Side-chain swaps in a minibinder against a Treponema HicB-like antitoxin

The target is the HicB-like antitoxin of toxin-antitoxin system domain-containing protein from Treponema.

Target sequence: MKVIYPAIFHAEDGGFWVEFPDLPGCFTQGDTESEAYANAVETMELFLQDDYTIDTLPTVSAANKIKTDKNSFVSLVCGEFKVNEKAVKKTLTIPFWLNIQAEKAGVNFSQTLQDALCKKLNVVV

Starting binder sequence: MRAYNEELVERMARRLRRVFRRLSRRRRRRVRLALRQVDRYLRRGDDEAAEREFDRIMEEALQ

The two are predicted to dock like this:
């Protein structure tokens, strides 16, 4: 599962240090913007896998509401969060006419449902 | 509204940057993995343990 958190990039002495307002104690650094971003991705992923589950992920702050100064900027950091991928059975009903059309078209019901849920939840797989 | 000691994190990050310049790619990865324990202490508000562990990691990284 992809997760996105805003990070504050603080410029100093030709490099950067990085903190995450929503992830207490998550920080890193880099000598360039590109290095700092790459380190921020890795550090965020390690931080989230430690003590969090899908249900306990910290709330994401709106990037445009994070205060910065002239030596800092906000960037969205996108990383991977590993989730429990065990399948769960759901017993559902759909209208008869819809079932007939879906079967004729050879629709994969499970994949279609998963894709629709991911879209509704704004989850990228 | 950060739930952690911003001044402490700023100091640690500055030192980490200086130390990383002197490390190989392999040692940098080992340090990032070791810093997970520092992150746990910071998350729990145990700044003294966080700083102690961070200092230990920095010293070991430089030999």

None of these binders has been made or assayed, so every structure and binding effect here is a prediction.

Design 1. The binder takes two swaps, Arg14Leu and Asp39Gly. Arg14, in helix 1, forms a salt bridge with target Glu12, while Asp39, in helix 2, rests against target Gly25 and Phe47. The predicted outcome is a large gain of affinity over the start, and this becomes the working design. Leu14 lies against target Glu12 and Trp17, and Gly39 only grazes target Pro24 and Gly25. Leucine may offer better nonpolar packing, and glycine may avoid the cost of stripping water from a carboxylate beside a phenyl ring, but neither swap can be credited alone.

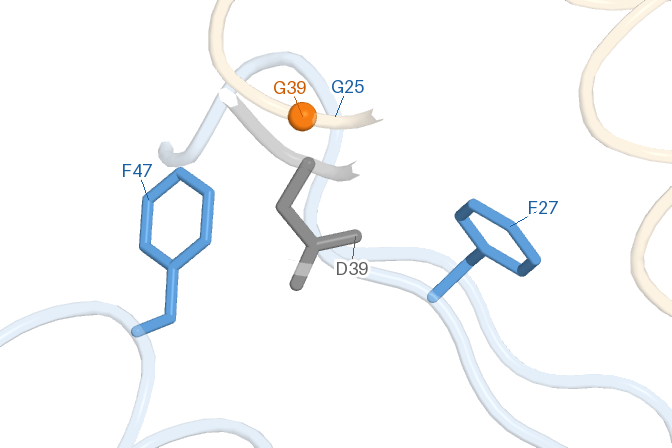
Asp39Gly near target Gly25, Phe27 and Phe47, with the old side chain in gray, the new residue in orange and target residues in blue. Here and below, any dashes link polar atoms that lie close in one sampled model; a bond that most other predictions lack is treated as absent in the text.

Design 2. Arg32Met replaces a helix 2 arginine that hydrogen-bonds to target Asn39 and pairs with target Glu42. Modelled binding improves, and the swap joins the working design. Met32 lies against the same residues without the polar bonds. Probably a flexible nonpolar chain covers this patch well enough that the salt bridge is not worth its desolvation cost.

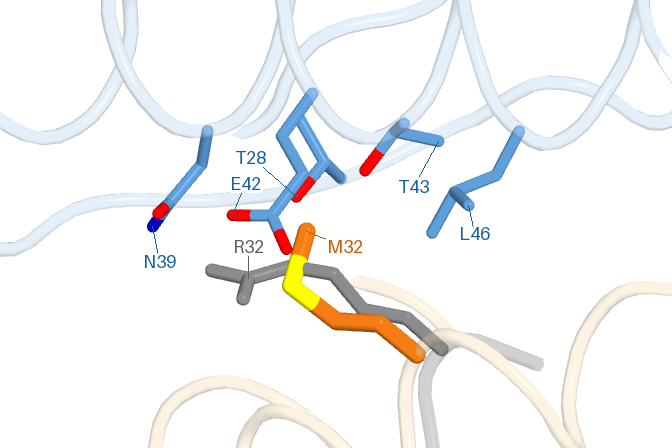
Arg32Met among target Thr28, Asn39, Glu42, Thr43 and Leu46.

Design 3. Arg29Met changes another helix 2 arginine that forms a salt bridge with target Glu42. With this swap, the binder's predicted affinity slips, so Arg29 stays. Met29 merely brushes target Gln29, and the binder docks differently. With binder Arg32 already gone, this charge pair may be needed to position the helix.

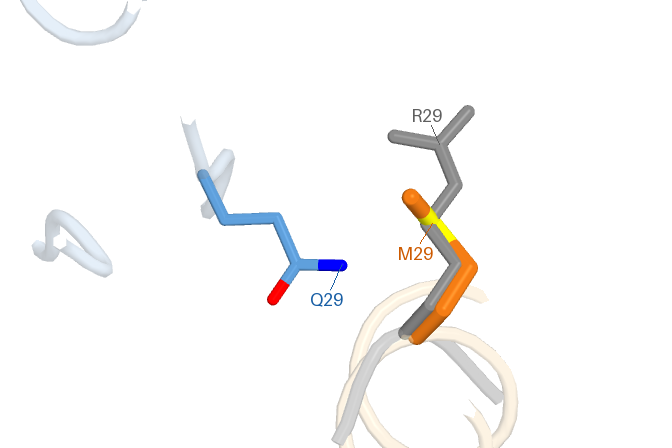
Arg29Met near target Gln29, with the old binder overlaid on the new pose.

Design 4. Val9Arg alters a helix 1 valine that sits against target Phe27. Against the working design, it is expected to lose heavily on binding and is dropped. Arg9 finds no stable partner, the binder shifts, and its Arg2 and Tyr4 lose their bonds to target Glu19, although binder Leu16 now reaches target Phe27. A long, charged side chain probably cannot fit where valine meets the aromatic surface.

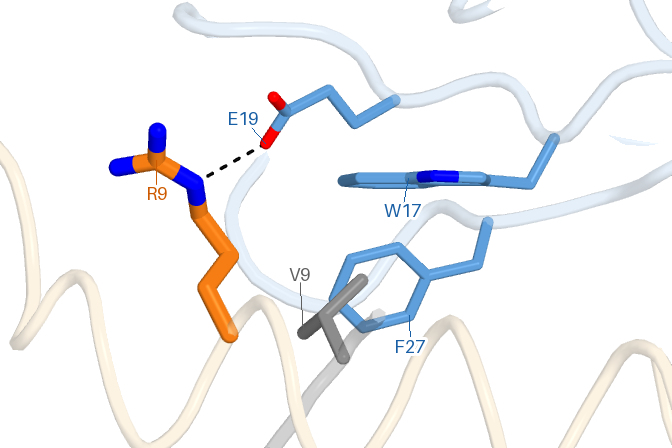
Val9Arg beside target Trp17, Glu19 and Phe27.

Design 5. Tyr4Ala comes together with Glu10Tyr. Tyr4, in the binder's opening loop, hydrogen-bonds to target Glu19 and leans on target Pro21 and Pro24, while Glu10, in helix 1, touches target Trp17. The binder ends up binding far worse in the model, and neither swap is kept. Ala4 has no lasting contact, and nearby binder Arg2 lets go of target Glu19 and Pro21. Tyr10 still touches target Trp17 and hydrogen-bonds to target Glu12. Losing the ring at position 4 plausibly loosens the loop, though the two effects are not separated.

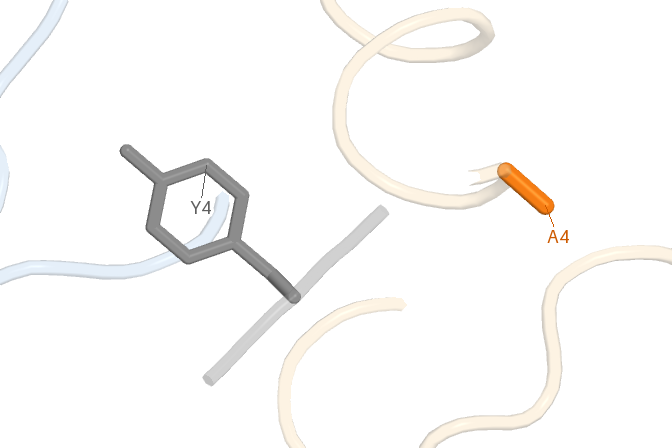
Tyr4Ala, with the old binder overlaid on the new pose and no target residue near enough to draw.

Design 6. Arg29Val again replaces the helix 2 partner of target Glu42. Modelled in complex with the target, this variant is a much weaker binder and is set aside. Val29 contacts target Gln29 in a changed binding orientation. Since both methionine and valine alter the pose, the missing salt bridge is the likely common cause, and valine's poor helix propensity may add to the damage.

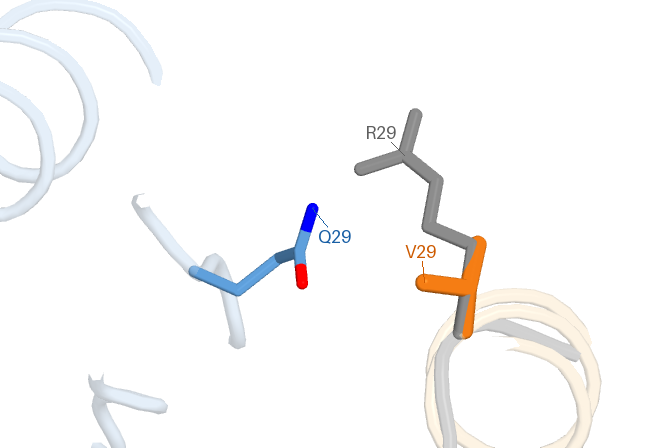
Arg29Val near target Gln29, with the old binder superimposed on the new pose.

Design 7. Glu10Trp is paired with Leu42Ser. Binder Glu10 touches target Trp17, and Leu42, in helix 2, covers target Gly25 and Phe27. The prediction is a large loss of affinity, so the working design stands. Trp10 meets target Trp17 and hydrogen-bonds to target Glu12, while Ser42 hardly reaches target Pro24 and Gly25. Binder Leu14 comes off target Trp17, and binder Arg2 loses its contacts. Uncovering the phenylalanine could be responsible, as could crowding by the new tryptophan.

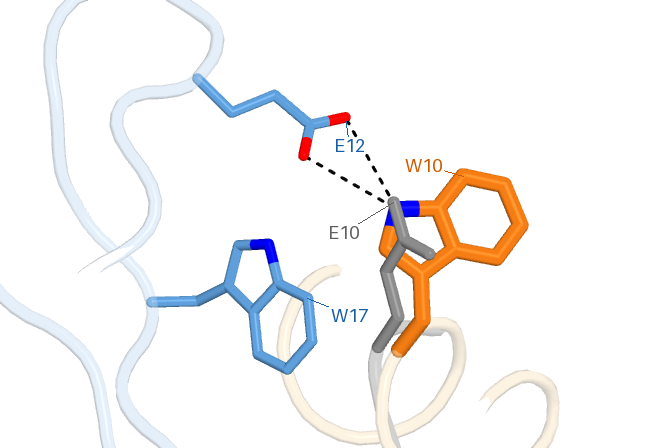
Glu10Trp beside target Glu12 and Trp17.

Design 8. Glu10Arg is made alone. Besides touching target Trp17, this binder glutamate has been close to the like-charged target Glu12 since design 1. Computed binding improves, and Arg10 is carried forward. It keeps the tryptophan contact and forms a salt bridge with target Glu12, while binder Arg17 gains a hydrogen bond to the backbone of target Gly14. The likely reason is that a repulsion has become an attraction with no sacrifice of packing.

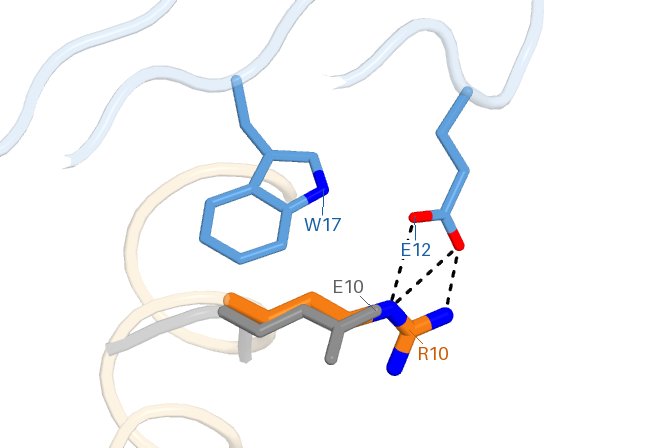
Glu10Arg beside target Glu12 and Trp17.

Design 9. Arg43Trp replaces a helix 2 arginine that rests on target Pro24, pairs with target Asp51 and hydrogen-bonds to target Tyr52. Here predicted affinity falls, and the swap is not kept. Trp43 retains only the proline contact, and binder Arg17 loses its bond to target Gly14. Either the missing polar bonds or the bulk of the rigid ring could account for this.

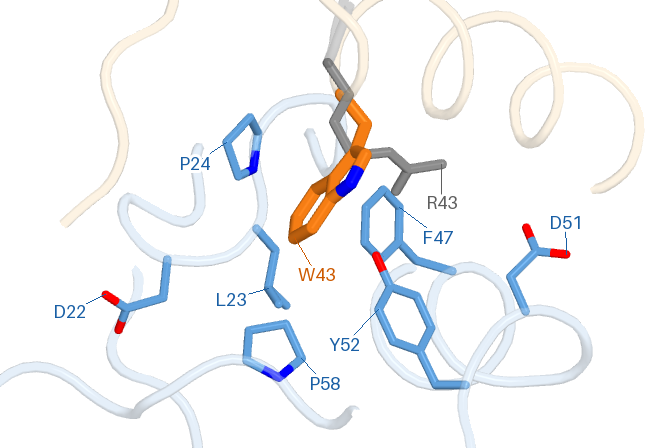
Arg43Trp with nearby target residues including Pro24, Phe47, Asp51 and Tyr52.

Design 10. Arg17Tyr changes a helix 1 arginine that hydrogen-bonds to the target backbone at Glu12, Asp13 and Gly14, lies along target Gly15 and Gln29, and forms a salt bridge with target Asp31. It is predicted to lose to the working design by a wide margin, so Arg17 stays. The variant cannot be placed reliably on the target, leaving its contacts unknown. Presumably a tyrosine hydroxyl cannot replace a guanidinium group, which donates hydrogen bonds in several directions while balancing an acid.

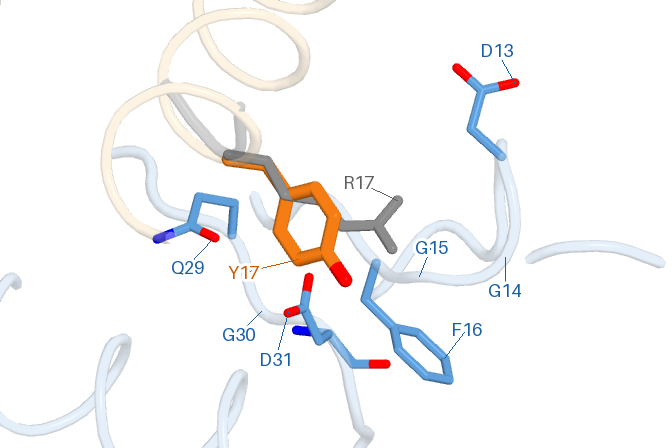
Arg17Tyr laid onto the earlier design's pose, near target Asp13, Gly14, Gly15, Gln29 and Asp31.

Design 11. Arg43Ala trims the helix 2 side chain that reaches target Pro24, Asp51 and Tyr52. The binder is expected to bind about as well as before, and the working design keeps Arg43. Ala43 touches only the proline. The arginine's polar bonds therefore look dispensable, which points to bulk as the trouble with tryptophan in design 9.

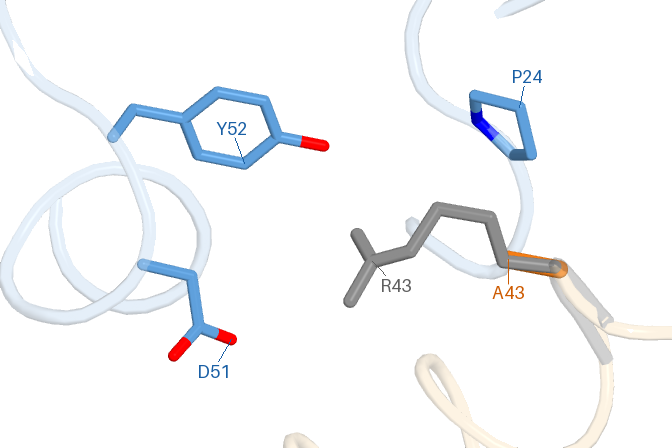
Arg43Ala beside target Pro24, Asp51 and Tyr52.

Design 12. Tyr4Phe removes the hydroxyl from the loop tyrosine, which bonds to target Glu19 and lies against target Pro21 and Pro24. The modelled variant is a weaker binder, so Tyr4 stays. Phe4 contacts only target Pro24, which binder Ala3 now also touches, and binder Arg2 leaves target Pro21. The hydroxyl seems to help seat the ring and its loop against the prolines.

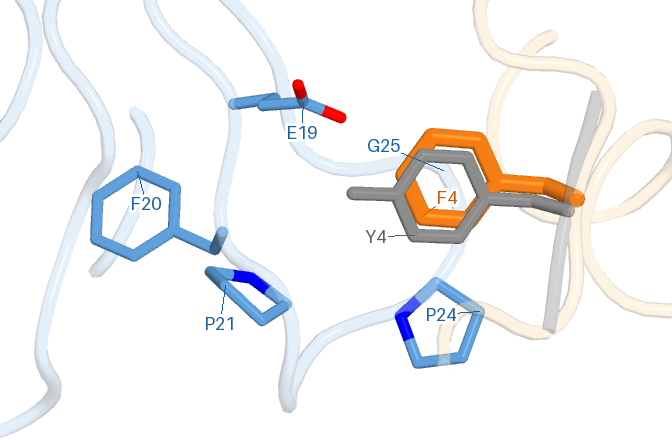
Tyr4Phe with nearby target residues including Glu19, Pro21 and Pro24.

Design 13. Glu6Pro and Val9Ala both fall early in helix 1. Binder Glu6 sits against the like-charged target Glu19, and binder Val9 now contacts target Trp17 and Phe27. The predicted outcome is essentially no change in affinity, and neither swap is adopted. Pro6 skims target Trp17 and Glu19, and Ala9 keeps target Phe27. Binder Arg2 loses its contacts, while binder Tyr4 loses its hydrogen bond but picks up target Gly25. Relief of charge repulsion may offset these losses, though the contacts cannot establish that.

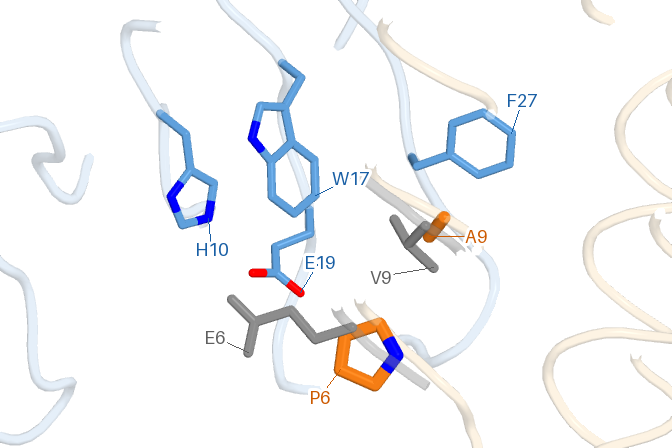
Glu6Pro and Val9Ala near target His10, Trp17, Glu19 and Phe27.

Design 14. Arg2Asn replaces a loop arginine that pairs with target Glu19 and touches target Pro21. Computed binding is about unchanged, and the working design stays as it is. Asn2 makes no persistent contact, but binder Ala3 meets target Pro24 and binder Arg40 gains a salt bridge with target Asp50. Either the arginine contributes little or these new contacts compensate.

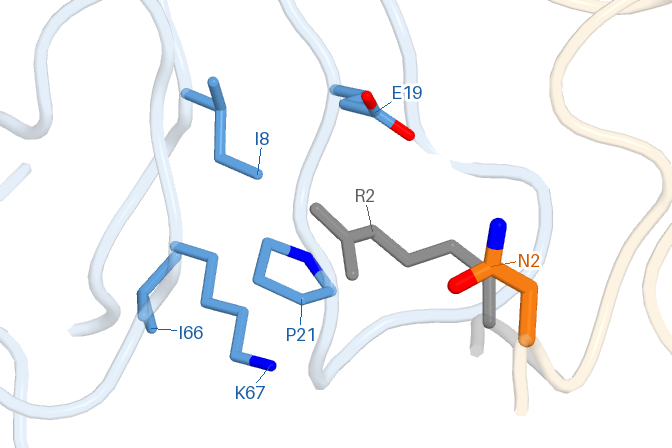
Arg2Asn with nearby target residues including Ile8, Glu19 and Pro21.

Design 15. Arg10Tyr is combined with Met32Arg. Binder Arg10 pairs with target Glu12 and rests on target Trp17, while binder Met32 lies against target Asn39 and Glu42. With both swaps, predicted affinity drops sharply, and both are discarded. Tyr10 keeps its neighbours but trades the salt bridge for a hydrogen bond, and Arg32 regains its original polar bonds. Among other losses, binder Arg17 releases target Gly14 and binder Leu42 leaves target Phe27. Each swap removes a residue favored earlier, so both probably contribute.

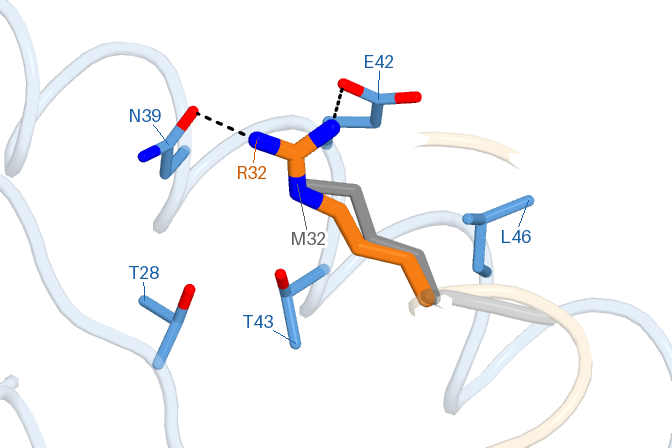
Met32Arg among target Thr28, Asn39, Glu42, Thr43 and Leu46.

Design 16. Arg2Trp changes the loop arginine that contacts target Glu19 and Pro21. Against the working design, it is expected to lose on binding and is not kept. Trp2 settles on target Pro24 instead. Asparagine gives up the same salt bridge without penalty, so the likelier problem is a bulky ring intruding on the proline that binder Tyr4 already uses.

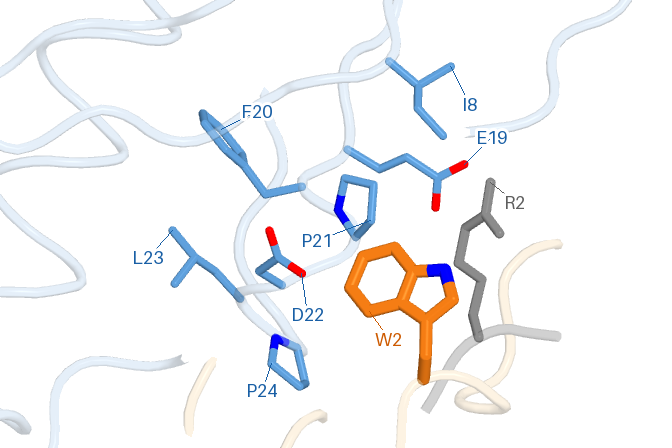
Arg2Trp with nearby target residues including Glu19, Pro21 and Pro24.

The best overall is design 8, which carries Glu10Arg, Arg14Leu, Arg32Met and Asp39Gly. Its interface is modelled with confidence, and it is predicted to bind far better than the start.

Final binder sequence: MRAYNEELVRRMALRLRRVFRRLSRRRRRRVMLALRQVGRYLRRGDDEAAEREFDRIMEEALQ

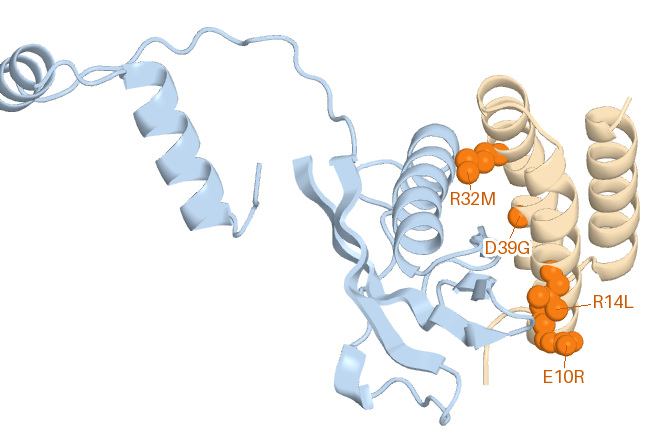
The whole final complex, with the target in pale blue, the binder in pale orange and side chains that differ from the start as orange spheres.

Against this target, the predictions favor a nonpolar centre flanked by well-placed arginines. Binder Val9, Met12, Ala13, Leu42 and Phe54 cover the aromatic patch formed by target Trp17 and Phe27. Position 9 appears to need a small nonpolar side chain, and leucine is the safer choice at 42, though it is changed only as part of a pair. Around that centre, the models favor binder Arg17 against the target's backbone and Asp31, binder Arg29 against target Glu42, and binder Arg10 against target Glu12. They also prefer tyrosine, hydroxyl included, at binder position 4.

Not every salt bridge earns its place in the predictions. Methionine beats arginine at binder position 32, leucine at 14 and glycine at 39 are favored together over the original charged residues, and positions 2 and 43 tolerate smaller neutral side chains. The things to avoid on the binder are tryptophan at 2 or 43, a long charged residue at 9, an acid facing target Glu12, and giving up the arginine at 17 or 29.